Interviewer: The target is the GOLD domain of Arabidopsis thaliana Patellin-2: EDGVTEAVVKSTSKYTIDLPATEGSTLSWELRVLGADVSYGAQFEPSNEASYTVIVSKNRKVGLTDEPVITDSFKASEAGKVVITIDNQTFKKKKVLYRSKT

The starting design is a 66-residue minibinder: GGSGSAPSKASLRLGKRLARLLEQGMTAEEVLKTPEFRKFPARERDPVVEYVREKEEEVREERARQ

A model of the two together, with the target as the first chain:
């Protein structure tokens, strides 16, 4: 599909997606993990080191076959990036399909 | 797909340790005969064995490219 990125999350590994954001912008993304027993989380990391990291979505298990697509968004009050973490603590590699929009 | 649940923390630690032995030059047969692996609960061994064999092939392929 146009605009969709495919990535492999190796066994016993984490994969991160960095989505840069300008002040005042709204980021949105859609993500699907092909496979079970993978954790998804998202946080906003401001560019200013004096600013606090913001939890956008707490880590949770995802990738069940009956859960279609994760959709999340974040309005950045300052410049920074959303960091999405896919944590695969299993012995099987998994695929991730994602896209984002500003 | 796959197993019905995530591997135990203990089996993940074992798998990672055995993977380092493979990277150091041991074969899958050698690492699967270590006391650490053999004392591990039989119920949890199959996922570790599969991982070790896949990792051995990965290490072999990486060395062939060098």
């Amino acid at each position: 599909e146009d605009g969709v990125t495919e990535a492999v999350v190796k066994s016993t590994s984490k994969y991160t997606i960095d989505l840069p954001a300008t002040e005042g912008s709204t980021l949105s993304w859609e993500l699907r993990v092909l496979g079970a027993d993978v954790s998804y989380g998202a946080q906003f990391e401001p560019s200013n080191e004096a600013s606090y990291t913001v939890i956008v979505s707490k880590n949770r298990k995802v990738g069940l076959t009956d859960e279609p697509v994760i959709t999340d968004s974040f309005k950045a009050s300052e410049a920074g990036k959303v960091v999405i973490t896919i944590d695969n603590q299993t012995f099987k590699k998994k695929k991730v399909l994602y896209r984002s929009k500003t | 797909g796959g197993s019905g649940s995530a591997p135990s923390k203990a089996s993940l630690r074992l798998g990672k340790r055995l993977a380092r032995l493979l990277e150091q030059g041991m074969t899958a047969e050698e690492v699967l005969k270590t006391p650490e692996f053999r004392k591990f609960p039989a119920r949890e061994r199959d996922p570790v064995v599969e991982y070790v064999r896949e990792k051995e092939e990965e290490v072999r392929e990486e060395r062939a490219r060098q």

Designer: All structures and shifts in binding here are computed, and none is confirmed by measurement.

Interviewer: Does S5→N, in a binder loop, improve predicted binding?

Designer: The starting design has no reliable placement on the target, so S5 has no known partners. Predicted binding is neither better nor worse. The variant cannot be placed either, and the start remains the running best.

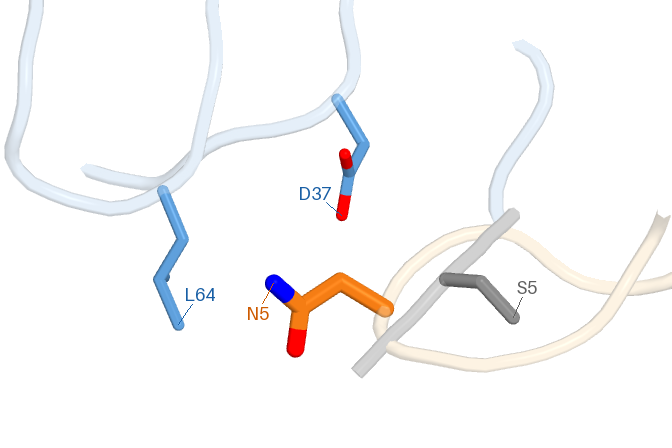
S5→N with target D37 and L64, showing the old side chain in gray, the new in orange and target residues in blue. Each close-up shows one of several predicted models, with close polar atoms joined by dashes; the discussion ignores those that don't recur across predictions.

Interviewer: Consider A6→S, next along the loop. Does it raise, lower or preserve binding?

Designer: A6's contacts are equally uncertain. The change preserves predicted binding, leaves the placement unresolved and is not kept.

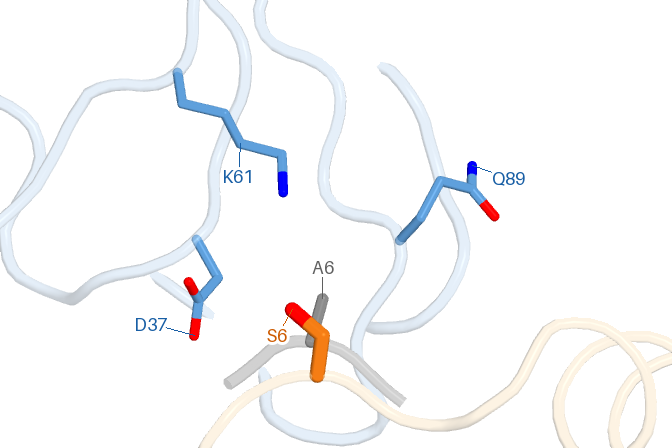
A6→S with target D37, K61 and Q89.

Interviewer: Is the loop variant P7→N stronger or weaker than the running best?

Designer: P7 has no assignable partner, and the variant is predicted to be weaker. Losing proline may loosen the loop, but there is no trustworthy pose to check.

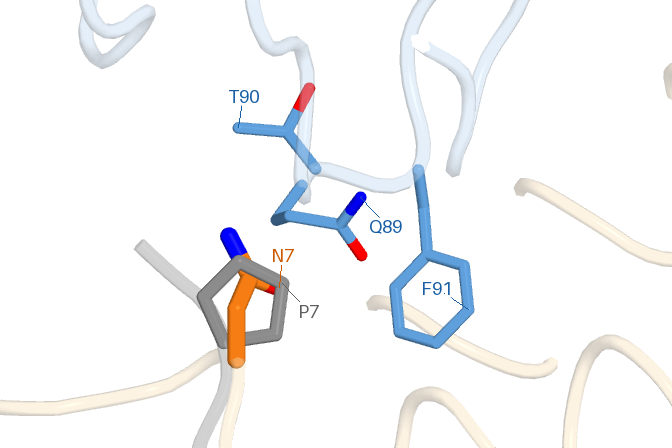
P7→N with target Q89, T90 and F91.

Interviewer: Does pairing G4→E in the loop with E54→K in helix 4 improve binding?

Designer: Neither original residue has known contacts. The prediction is a regression, and with docking still uncertain, I cannot blame either change individually.

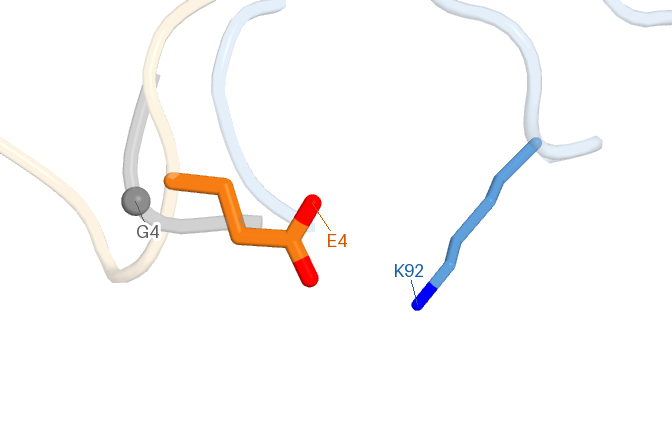
G4→E with target K92.

Interviewer: Consider A19→E in helix 1 with E58→D in helix 4. What happens to binding?

Designer: Again, the old contacts are unknown. The pair raises predicted binding and becomes the running best. A definite pose emerges, with binder D58 forming a salt bridge to target K10 and E19 making no lasting contact. The shorter acid may suit that lysine, though neither change is tested alone.

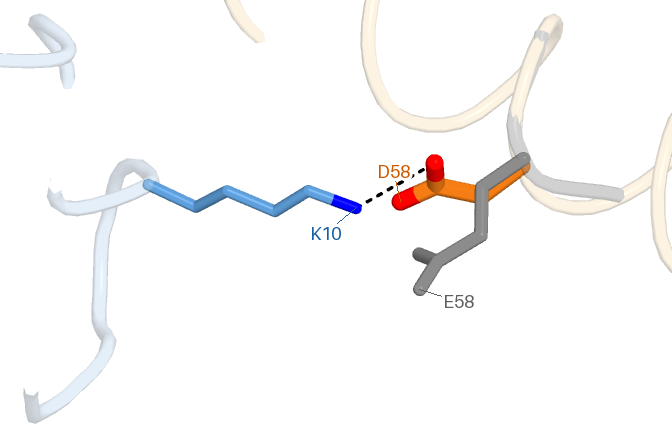
E58→D with target K10, the old binder overlaid on the new pose.

Interviewer: Does A6→P make a stronger or weaker binder?

Designer: A6 rests against target D37. The variant is predicted to bind equivalently and is not kept. Proline holds the same contact, and a new hydrogen bond from binder E54 to target S11's backbone brings no evident benefit.

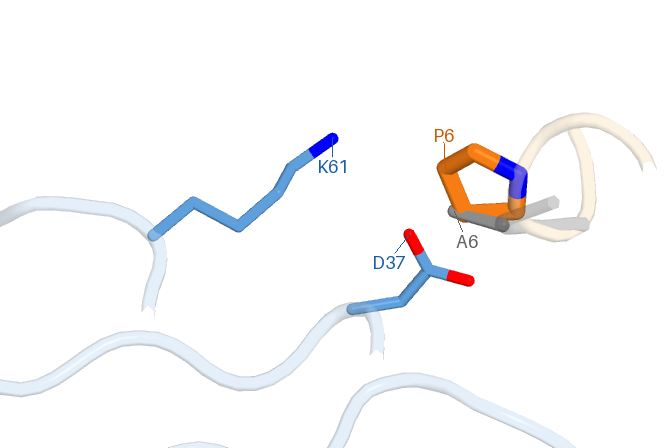
A6→P with target D37 and K61.

Interviewer: Is Y51→F, in helix 4, an improvement?

Designer: Y51 lies against target S11, T12 and F91. Yes, predicted binding improves, and the change carries forward. F51 retains T12 and F91 but leaves S11. Only a hydroxyl is removed, suggesting that the ring does the useful packing and the polar tip fits poorly.

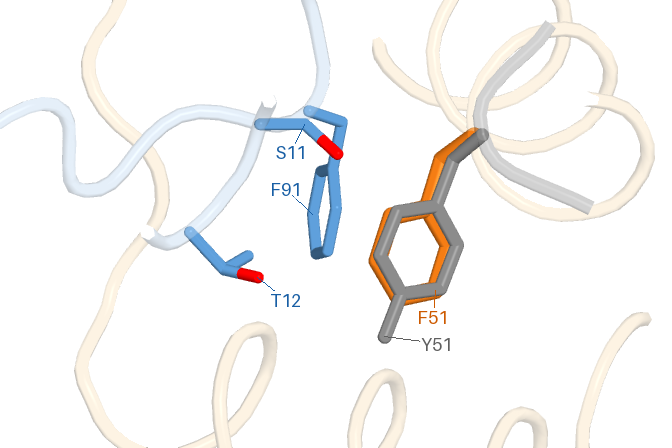
Y51→F with target S11, T12 and F91.

Interviewer: Consider A6→P with E30→Q in helix 2 and E36→D in helix 3. Does binding rise, fall or hold?

Designer: A6 touches target D37, while neither glutamate has a regular partner. Predicted binding holds, so the running best stays. P6 still meets D37, and Q30 and D36 remain unengaged. Binder S3 gains a hydrogen bond to target K92, and binder P7 meets target Q89, apparently to little effect.

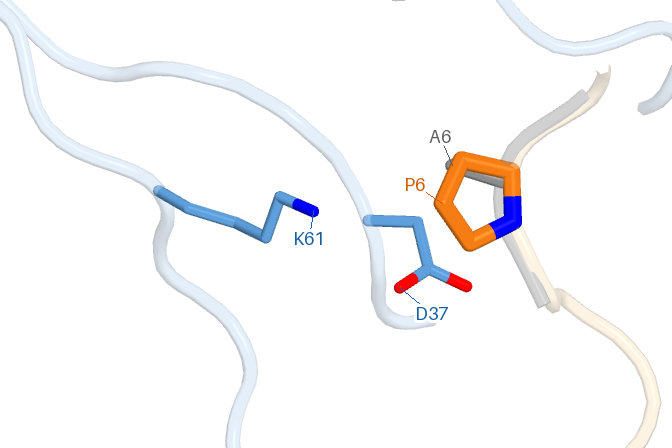
A6→P with target D37 and K61.

Interviewer: Take G2→N and S3→P in the loop, plus P47→D in helix 4. Stronger or weaker?

Designer: Of these, only P47 consistently touches the target, at F91 and K92. The variant is predicted to be stronger, and all three changes carry forward. D47 gives up F91 but stays against K92 and forms a salt bridge with it. That charge pairing is a plausible cause, though N2 and P3 could contribute without stable contacts.

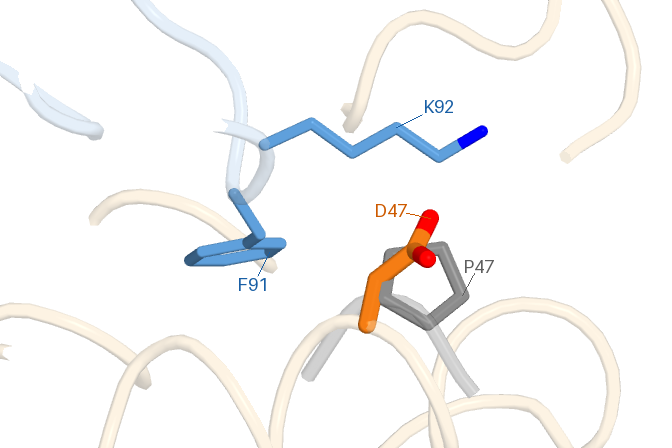
P47→D with target F91 and K92.

Interviewer: Does E62→R, late in helix 4, improve binding?

Designer: E62 has no persistent target contact. Yes, the prediction improves, giving a new running best. R62 has no partner either, but binder E19 gains a hydrogen bond to target T12. The effect may be indirect, perhaps through reduced repulsion within this glutamate-rich helix.

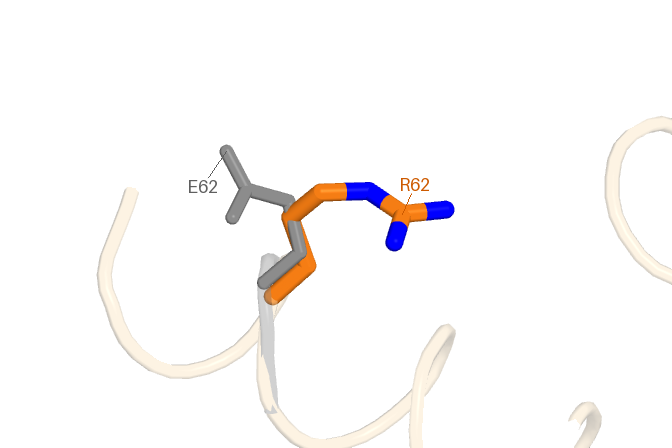
E62→R, with no target residue near enough to draw.

Interviewer: Consider A6→P on this background. Does it raise, lower or preserve binding?

Designer: A6 still sits against target D37. Predicted binding is preserved, and alanine stays. Proline keeps that contact while binder E50 gains a salt bridge to target K92, so an extra charge pair need not bring an advantage.

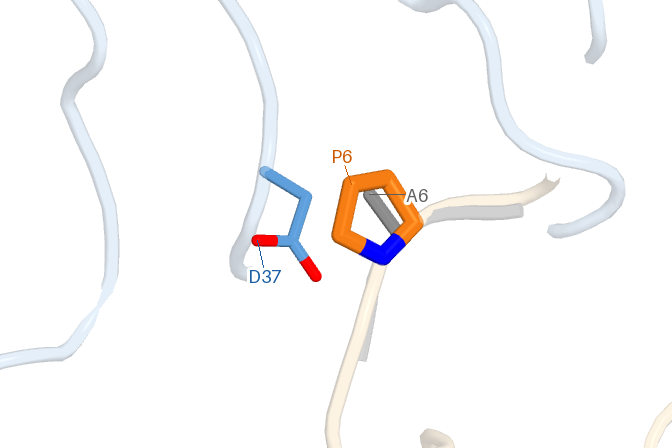
A6→P with target D37.

Interviewer: Is the binder stronger or weaker with S5→K, A6→N and, in helix 1, L12→Q?

Designer: S5 grazes target D37, A6 rests on it, and L12 packs against target Q89 and F91. The prediction is weaker. K5 brushes target D37, K61 and T90, and N6 hydrogen-bonds to Q89, but Q12 loses F91 and only skims Q89. Lost hydrophobic packing may outweigh the gains, which include binder P3 meeting target L64 and binder G4's backbone bonding to D37 and K61. The three changes cannot be separated, however.

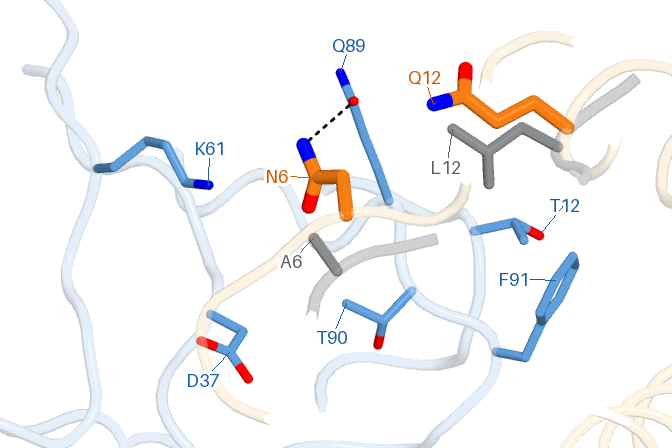
A6→N and L12→Q with target T12, D37, K61, Q89, T90 and F91.

Interviewer: Does P7→H represent an improvement?

Designer: P7 nestles against target T90 and F91. No, it is a large predicted regression. Histidine touches both, and new contacts appear elsewhere, but binder A6 loses target D37 and binder E19 loses target T12. Since asparagine also fares worse here, proline's rigidity probably helps shape the loop.

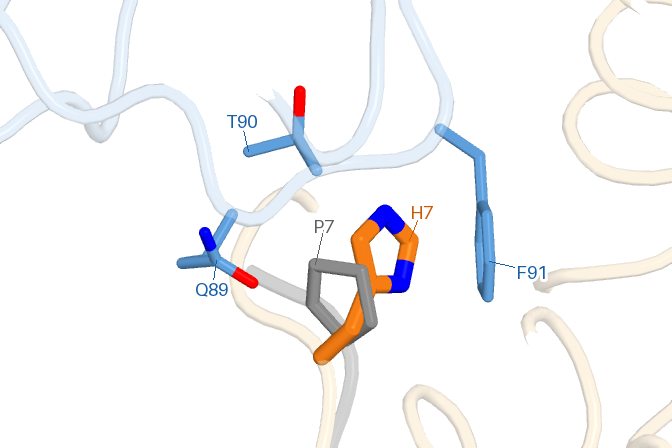
P7→H with target Q89, T90 and F91.

Interviewer: Consider binder S11→W, in helix 1, with D47→Y. Where does binding go?

Designer: Binder S11 contacts target F91, and D47 contacts target K92. Predicted binding drops sharply, and the binder can no longer be placed reliably. Two bulky rings may crowd the site, and the charge beside K92 is gone, but either change could be responsible.

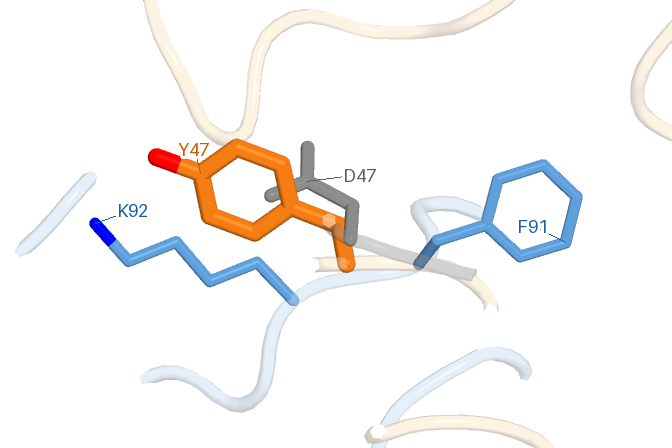
D47→Y with target F91 and K92.

Interviewer: Stronger or weaker with L22→V, K33→R and D46→P, in helices 1, 2 and 4?

Designer: None of the originals steadily engages the target. The variant is predicted to be weaker. The replacements are also unengaged, yet binder S11 loses target F91, and binder E19 and E54 lose hydrogen bonds, although binder D47 reaches F91. Proline might distort helix 4, but the contacts single out no cause.

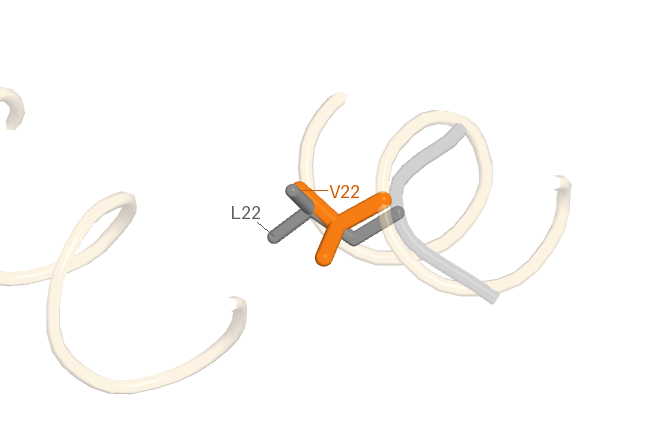
L22→V, with no target residue near enough to draw.

Interviewer: Does L12→Y improve binding?

Designer: L12 lies against target Q89 and F91. No, predicted binding is far worse. Tyrosine meets target T12 and Q89 but misses F91. Despite some new contacts elsewhere, binder A6, P7 and S11 lose their packing against target D37, T90 and F91, respectively. Glutamine also misses F91, suggesting that this spot suits a compact hydrophobic side chain.

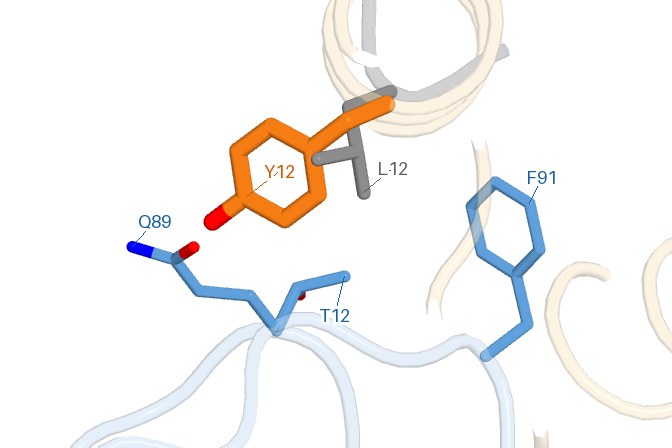
L12→Y with target T12, Q89 and F91.

Interviewer: Consider G1→S at the binder's tip, K16→A in helix 1, and D58→E. Is binding raised, lowered or preserved?

Designer: G1 and K16 lack regular partners, while D58 pairs with target K10. Predicted binding is preserved, and the changes are not kept. E58 retains the salt bridge, so either acid seems workable. Binder S1 hydrogen-bonds to target D37 and K61, and binder E54 pairs with target K93, but hydrogen bonds lost by E19 and E54 may offset such gains.

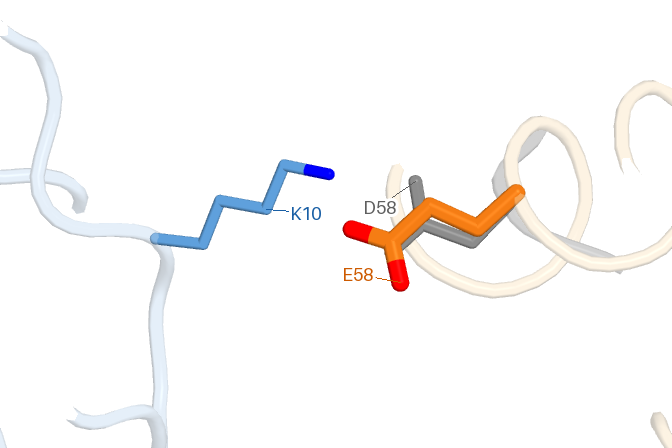
D58→E with target K10.

Interviewer: Which design is best overall?

Designer: The one carrying G2→N, S3→P, A19→E, P47→D, Y51→F, E58→D and E62→R. It is predicted to bind far better than the start, with moderate confidence in its interface. Its sequence is: GNPGSAPSKASLRLGKRLERLLEQGMTAEEVLKTPEFRKFPARERDDVVEFVREKEEDVRERRARQ

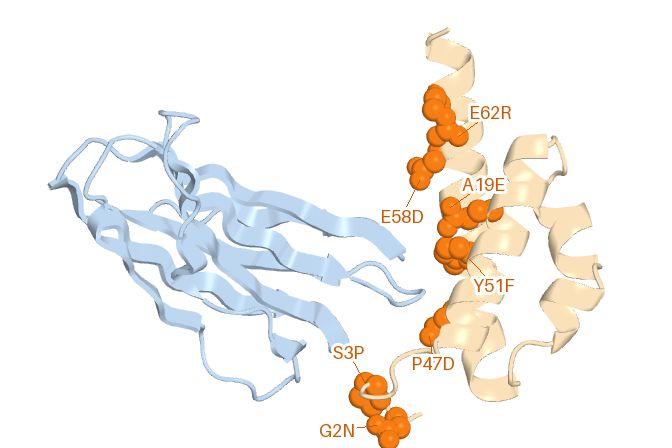
The final complex, with the target pale blue, the binder pale orange and side chains that differ from the start as orange spheres.

Interviewer: What does this target want from a binder?

Designer: The predictions favor a snug, mostly hydrophobic cradle for target F91, built from binder P7, S11, L12, F40, V48 and F51. They prefer proline at 7, leucine at 12, phenylalanine over tyrosine at 51, and probably a small residue at 11.

Around that cradle, they favor acids facing lysines: binder D47 at target K92, and either acid at 58 for target K10. Binder E19 hydrogen-bonds to T12 on a target strand, while binder E54 and K55 hold target S11's backbone. Position 6 accepts alanine or proline, and arginine at 62 seems to help indirectly.

They argue against replacing P7 or L12 and, less certainly because those changes come in groups, against bulky rings at binder positions 11 and 47 or proline at 46.